How does a small protein grip a surface where greasy rings sit side by side with charges of both signs? That was the problem posed by a site on a beta/gamma crystallin 'Greek key' domain-containing protein from Hyphomicrobiales, and the binder facing it was a nanobody of 125 residues. Every structure and binding effect described here was computed, and none was measured.

The target was: MSGFGKIALSIGFCLSAGVALAQSASPYDMTYALREGKPTPLYADMSEKAARKSTIPGDAKGIVLRWCRDEIPFGSWQFGSRKAQLALLDARWCEISYNGAVGNVPGKVLTPQ

The starting nanobody was: QVQLVESGGGLVQPGGSLRLSCAASGFTYDNYWSNWVRQPPGKGLEWVSDINDLTGKITYADSVEGRFTIIRDNDKKMVYLQMTSLKTEDTAVYYCARGRIRTRDDKGPGSKAYEGQGTQVTVSS

The two are predicted to dock like this:
């Protein structure tokens, strides 16, 4: 009965005393929308000077975060407020997936759903 | 099997110091963020500090910066939290947790965090 500290139960795991009621999923297990609802370029590299691969529609939902340059600290995200999560995104460039297209956006354009 | 075991908690007076330890075992990879989080009595989890086990990059919550130091020893699979200038507000169960680092080339399975059973820190006159 002891072997505990597992978080992955039916609810993303963990019946340890520190149950995840107050914590978010990993940044990579959430979906995202565009923060300001505006069409947003999907870049070939993590720079606004990079070639544009396509445009994400302003009303996009279900954007998946693949990774970010200067990687998101996991604990700060998982146990942080929404404000803290947005600040972590603001500081970064991220590779995302949307409708089968993979490319890069500034993290400041994203918001968790 | 993955395990995290916290130790080093106890009773201490305000202004005192404690060093918490987190022993990790059963991990297949060494590419993790290691974290300290705490749960004050009757409250939710509150993030304290992170360290990237690979690069050593560190961050702290504002409420502990300057008083707490996170330390890693990758060879011994240990992470520590050196606490000084303790306040009654620091009273909590402290947990260590680990989450997989994710990069362009290593998007490893799952994004699940692992956490131990906790160690109680009580700061009281």
């Amino acid at each position: 009965m002891s072997g505990f500290g597992k978080i992955a139960l039916s609810i993303g795991f963990c019946l340890s005393a520190g149950v995840a009621l107050a914590q978010s999923a990993s940044p990579y297990d959430m979906t995202y929308a565009l923060r300001e609802g505006k069409p947003t370029p999907l870049y070939a590299d993590m720079s606004e000077k990079a070639a544009r691969k396509s445009t994400i529609p302003g009303d996009a939902k279900g954007i998946v975060l693949r990774w970010c340059r200067d990687e998101i600290p996991f604990g700060s995200w998982q146990f942080g407020s929404r404000k803290a999560q947005l600040a972590l995104l603001d500081a970064r460039w991220c590779e995302i997936s949307y409708n089968g297209a993979v490319g890069n956006v500034p993290g400041k354009v994203l918001t968790p759903q | 099997q993955v395990q995290l075991v916290e130790s080093g908690g106890g009773l201490v007076q305000p202004g005192g110091s404690l060093r918490l330890s987190c022993a990790a075992s059963g991990f297949t990879y060494d590419n993790y963020w290691s974290n300290w989080v705490r749960q004050p009595p009757g409250k939710g989890l509150e993030w304290v500090s992170d360290i990237n086990d690979l690069t050593g990059k560190i961050t702290y919550a504002d409420s502990v910066e300057g008083r707490f130091t996170i330390i890693r020893d990758n060879d011994k699979k240990m992470v520590y939290l050196q606490m000084t200038s303790l306040k009654t507000e620091d009273t909590a169960v402290y947990y260590c947790a680990r989450g997989r680092i994710r990069t362009r080339d290593d998007k490893g399975p799952g994004s699940k965090a692992y956490e131990g059973q906790g160690t109680q820190v009580t700061v009281s006159s």

Numbering ran sequentially along each chain, without an antibody scheme. At the outset, the binder's V37, L45 and W47 gathered around target F79, its W33 lay along target E71 to F74, and its K57 paired with target D70. Its long third loop, CDR3, reached target Y28, R66, W67 and E71. This design was the first lead, and each candidate was built on the current lead.

Consider R104Q. Relative to the starting design, predicted affinity was neither raised nor lowered. Glutamine rested against target W67 as arginine had, although the pose shifted, so that contact apparently needed no positive charge. The swap was left behind.

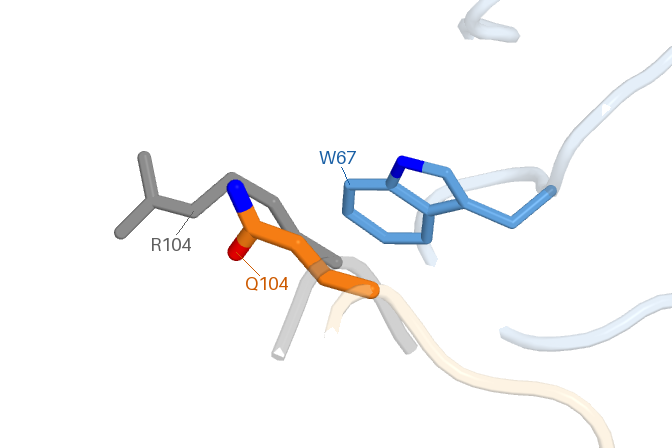
R104Q beside target W67, with the old side chain in gray, the new one in orange and the target in blue. Here and below, any dashes link polar atoms that lie close in one sampled model; a bond that most other predictions lack is treated as absent in the text.

When A113S was introduced, predicted binding was essentially unchanged. Serine kept alanine's contact with target F74 and added a hydrogen bond to target Q78. But the binder moved and its W47 left target F79, perhaps cancelling the gain. Alanine stayed.

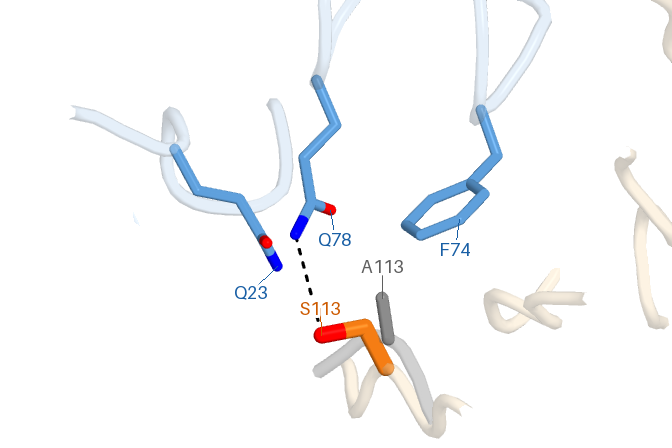
A113S with target Q23, F74 and Q78, the old binder laid onto the new pose.

The G99N/K107P candidate's engagement with the target was predicted to intensify greatly. Asparagine settled against target F74, which glycine had only grazed. Lysine had held a positive charge near target R66; proline kept that contact without the charge. In the shifted pose, binder G108 and G110 formed backbone-to-backbone hydrogen bonds with target R66 and Y28, respectively. Less repulsion, a stiffer loop and better filling could all have contributed, and neither swap was tested alone. Both were carried into the current lead.

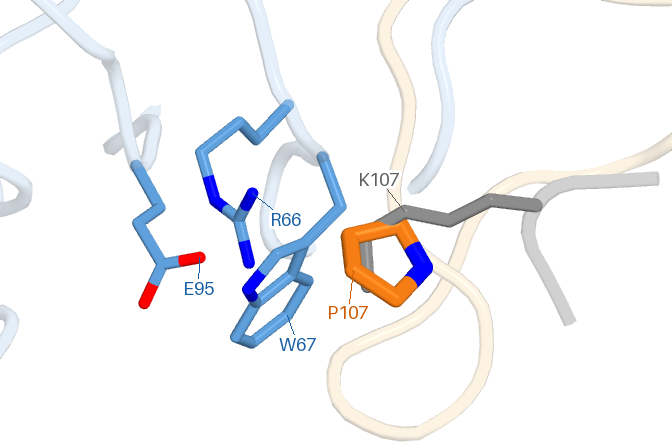
K107P with target R66, W67 and E95.

In models of the complex, N52Y/S111R bound about as favorably as the current lead. Tyrosine lost asparagine's faint touch on target E71, while arginine gave up serine's contact with target Y28 and its backbone hydrogen bond to target D29. Gains elsewhere, including a salt bridge from binder K57 to target D70, may have compensated. Neither swap was kept.

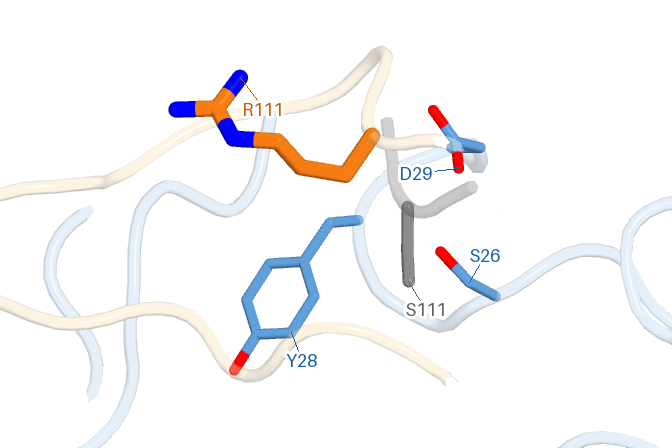
S111R with target S26, Y28 and D29.

Edited by R104L/G108E, the binder was expected to bind far less strongly. R104 had leaned on target W67 and G108 had bonded to the backbone of target R66, but this candidate could not be placed reliably, so there were no new contacts to explain the loss.

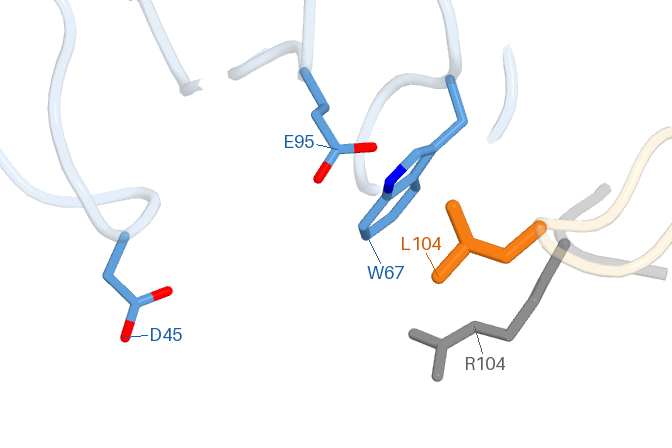
R104L with target D45, W67 and E95.

What R104E produced was essentially unaltered predicted binding, and the lead stood. Even with the charge reversed, the side chain lay against target W67. Such tolerance suggested, without proving, that G108E had been the costlier half of the previous pair.

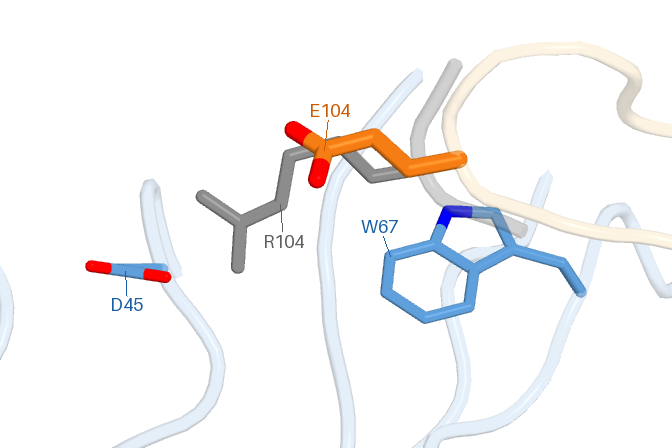
R104E with target D45 and W67.

Consider next P107E/G110W. Computed affinity fell far below that of the current lead. Glutamate lost proline's hold on target R66. Tryptophan spread over target S26, P27, Y28 and F74 and made new hydrogen bonds through its backbone, but glycine's bond to target Y28 was gone. A big side chain could evidently collect contacts while displacing a more valuable arrangement of the loop.

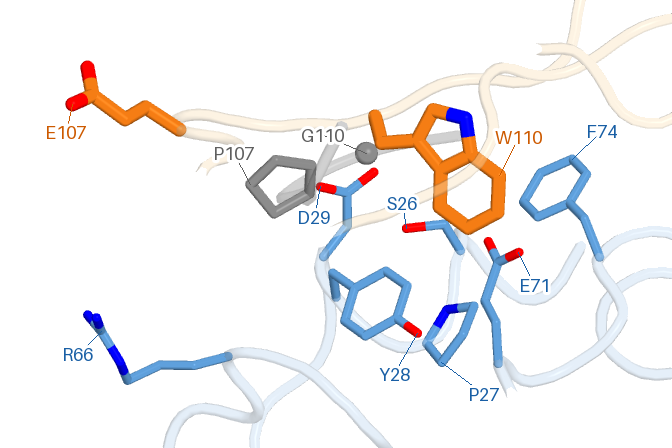
G110W and P107E with target residues including S26, Y28, D29, R66 and F74.

When I101R was introduced, predicted binding improved. Isoleucine had offered only hydrocarbon to the carboxylate of target E71, whereas arginine made a salt bridge with it. Binder W33 and N52 also gained hydrogen bonds to that glutamate, and binder K57 paired with target D70. Surrounding an acid with a countercharge and donors was the likely benefit. The current lead now carried G99N/I101R/K107P.

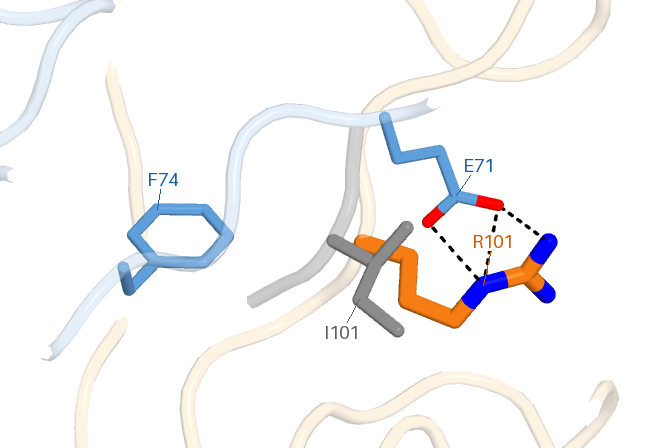
I101R with target E71 and F74.

The R101Y/G108R candidate's engagement was predicted to fade sharply. The swaps removed the charge that paired with target E71 and replaced the glycine bonded to target R66. No trustworthy pose emerged, so the contacts could not apportion the blame.

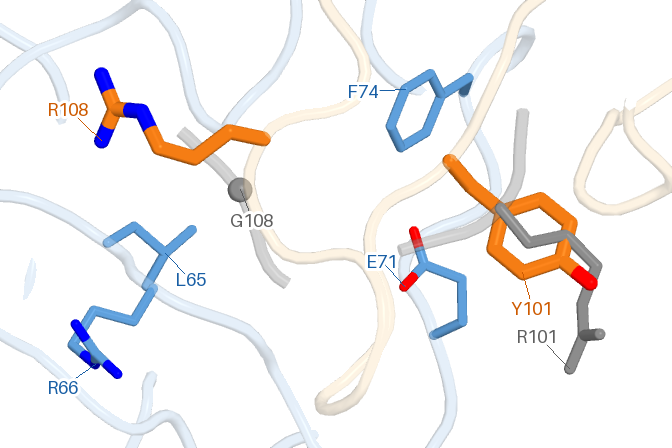
G108R and R101Y with target L65, R66, E71 and F74.

In the modelled complex, R102N/G110R bound far less favorably than the current lead. Asparagine kept the contact with target Y28, reached target W67 and bonded to the backbone of target R66. Arginine at 110, however, merely brushed the target and lost glycine's backbone bond to Y28, while neighboring binder S111 lost hydrogen bonds to target S26 and D29. That made position 110 the likelier culprit.

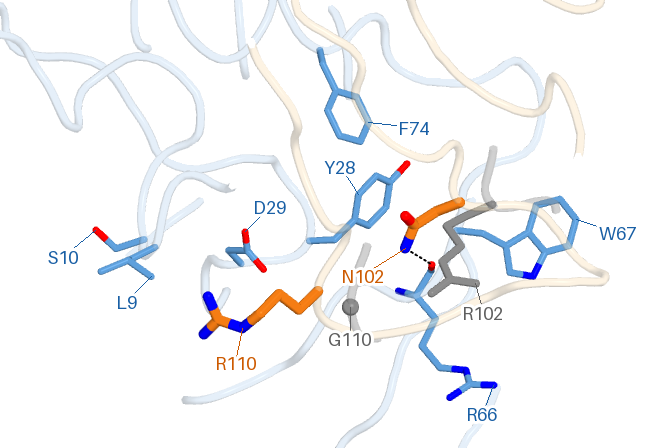
R102N and G110R with target residues including S10, Y28, D29, R66 and W67.

With R101V, the binder was expected to hold the target much less strongly. Valine still touched target E71 but could not form a salt bridge, and binder N52 lost its hydrogen bond to that acid. Binder S111 lost hydrogen bonds too. Mere contact with the glutamate seemed a poor substitute for pairing with it.

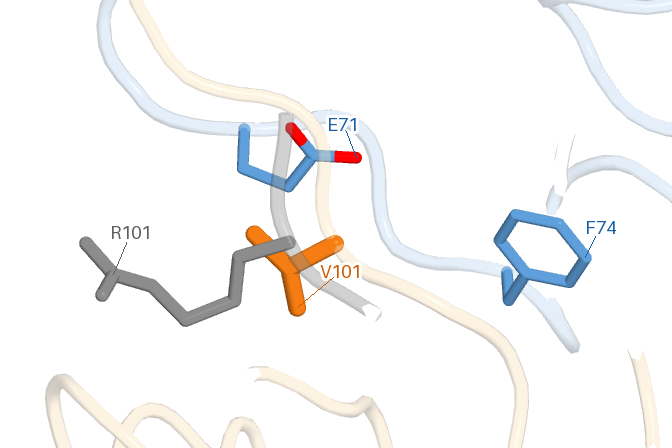
R101V with target E71 and F74.

What G110N produced was much weaker predicted binding. The backbone bond to target Y28 disappeared, asparagine found no lasting partner, and binder P109 came away from target V64. Glycine fits tight spaces and adopts backbone angles that other residues resist, and either property could explain why every replacement here fared badly.

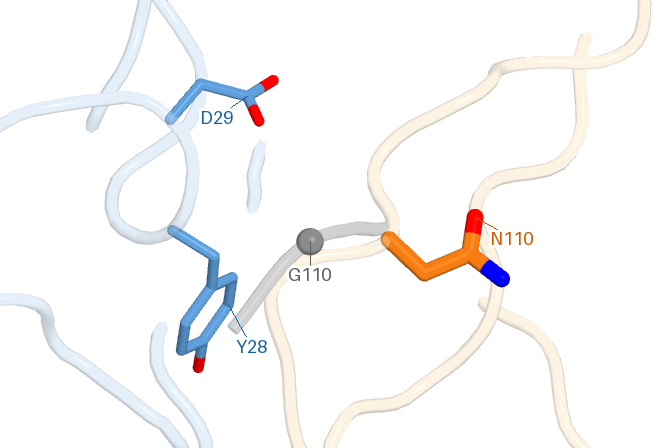
G110N with target Y28 and D29.

Now take R101I/A113S. Relative to the current lead, predicted affinity was greatly lowered. Isoleucine reduced the salt bridge with target E71 to simple contact, and binder N52 again lost its hydrogen bond. Neither alanine nor serine at 113 engaged the target steadily, so the evidence pointed toward position 101.

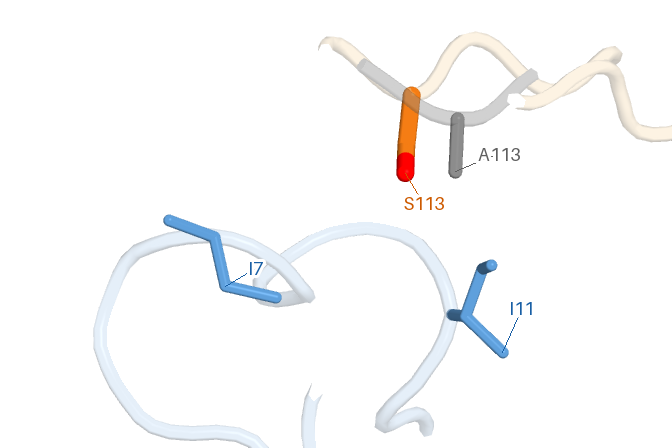
A113S with target I7 and I11.

When W33D/P107L was introduced, modelled binding was severely weakened. Tryptophan had donated a hydrogen bond to target E71 and covered target P73 and F74. Aspartate did neither, and its negative charge was probably unwelcome near that acid. Leucine touched target R66 and W67, but binder G108 lost its backbone bond and binder P109 left target V64. Either swap could have done the damage.

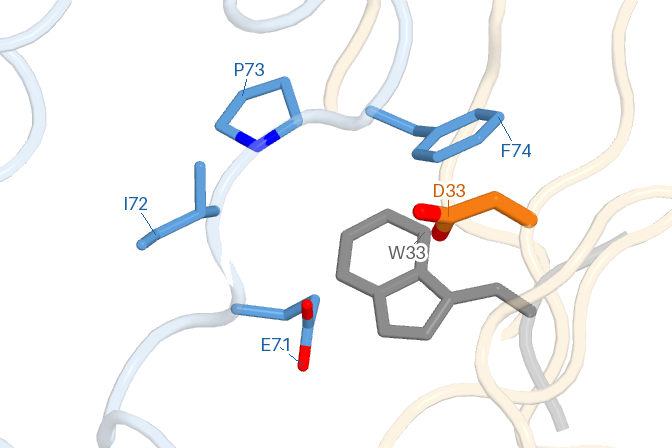
W33D with target E71, I72, P73 and F74.

The N99G/P107K candidate's predicted engagement dropped steeply. Position 99 once more only skimmed target F74, and lysine brought its charge back beside target R66. Both backbone bonds from binder G108 and G110 vanished. The earlier pair of swaps thus still mattered with R101 present, although their separate shares stayed unknown.

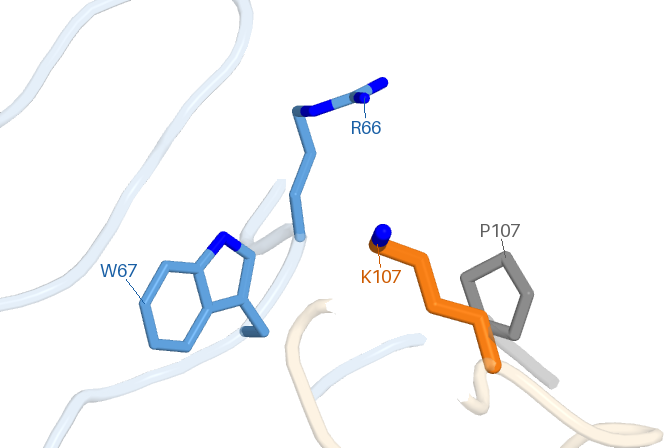
P107K with target R66 and W67, the old binder laid onto the new pose.

In the computed complex, R102F/G110N bound less favorably than the current lead. Phenylalanine kept arginine's contact with target Y28 and added target F74, while asparagine again forfeited the backbone bond. The loss was milder than with G110N alone, hinting that a ring between those aromatic residues offered some compensation.

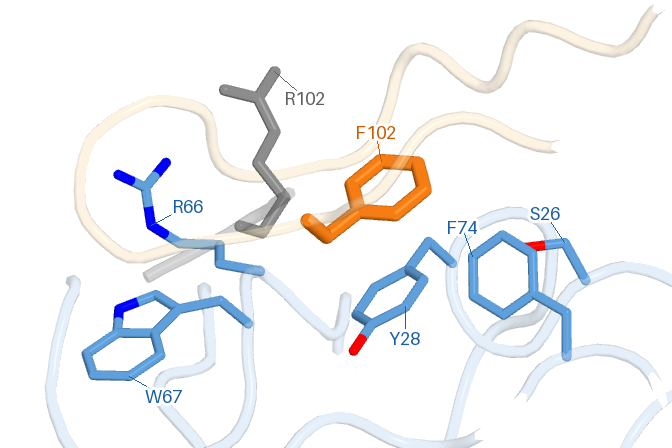
R102F with target S26, Y28, R66, W67 and F74.

Given G108L, the binder was predicted to bind far less strongly. Leucine lay against target R66, but glycine's backbone hydrogen bond to it was lost. The pose shifted, taking binder P109 off target V64 and binder V37 and L45 off target F79. Bulk here apparently unsettled much of the interface, consistent with both earlier candidates that replaced this glycine.

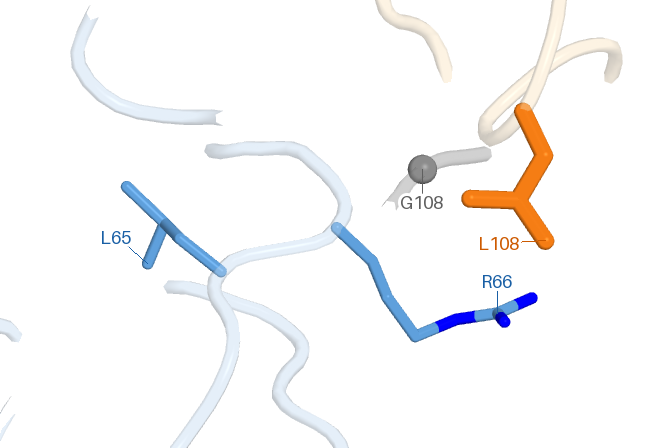
G108L with target L65 and R66.

What D50N produced was far weaker computed binding. Aspartate had only grazed target P73 to S76, and asparagine grazed nearly the same stretch. The pose moved and binder S111 lost hydrogen bonds to target S26 and D29, but the local contacts did not explain so large an effect.

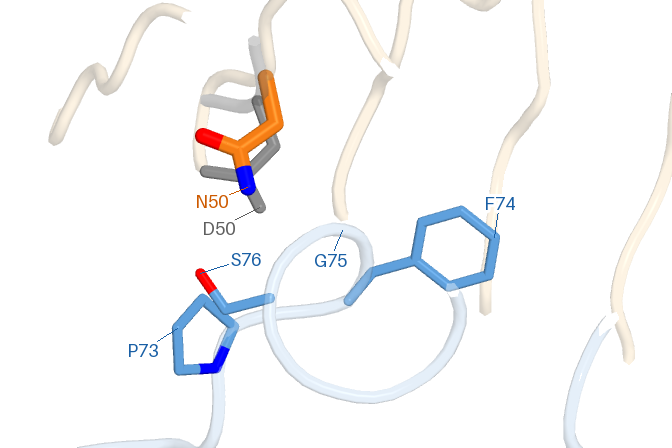
D50N with target P73, F74, G75 and S76.

Consider R101H. Predicted affinity was lowered relative to the current lead. Histidine made a hydrogen bond to target E71 in place of the salt bridge, and binder N52 lost its own bond there. Polar but mostly uncharged at neutral pH, histidine cost less than valine had, as one would expect if this acid preferred a cation first and a neutral donor second.

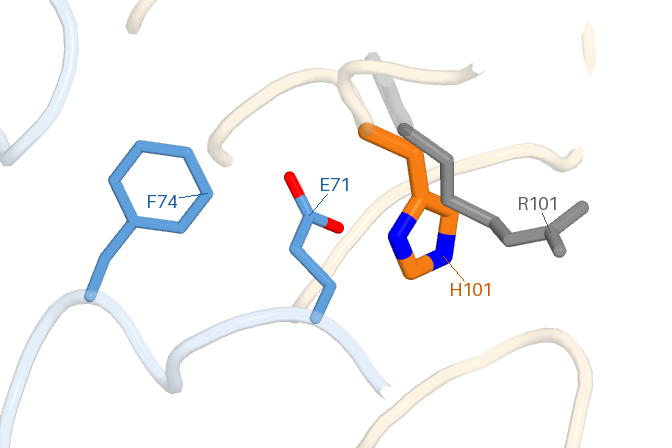
R101H with target E71 and F74.

The best design overall was therefore G99N/I101R/K107P, with a confidently modelled interface and far better predicted binding than the start.

Its sequence was: QVQLVESGGGLVQPGGSLRLSCAASGFTYDNYWSNWVRQPPGKGLEWVSDINDLTGKITYADSVEGRFTIIRDNDKKMVYLQMTSLKTEDTAVYYCARNRRRTRDDPGPGSKAYEGQGTQVTVSS

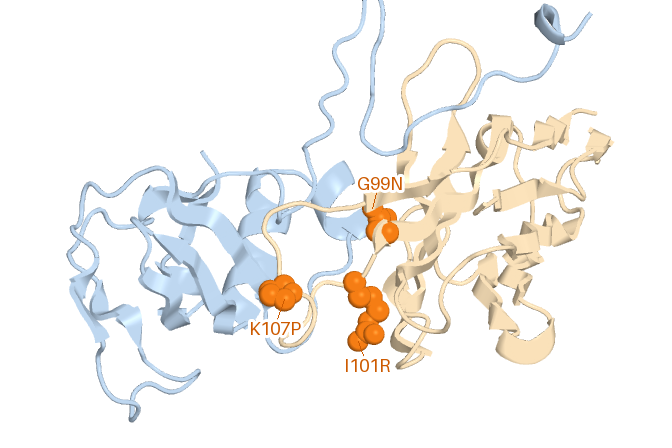
The whole final complex, with the target in pale blue, the binder in pale orange and the side chains that differ from the start as orange spheres.

So what did this target want? At its E71, the predictions favored a long, positively charged side chain at binder position 101, supported by hydrogen bonds from binder W33 and N52, with binder K57 pairing with target D70 next door. They favored binder N99 and P107 together, the first against target F74 and the second, uncharged and rigid, against target R66. They also favored glycine at binder positions 108 and 110, where the loop met target R66 and Y28 backbone to backbone. Around these, the best model kept binder S111 bonded to target S26 and D29, and the hydrophobic V37, L45 and W47 of the binder around target F79.

Binder position 104 tolerated glutamine or glutamate, and N52Y/S111R made little predicted difference before R101 was in place. What the predictions disfavored was an uncharged residue at 101, a return to glycine and lysine at 99 and 107, asparagine for D50, the W33D/P107L pair, and every side chain tried in place of the glycines at 108 and 110.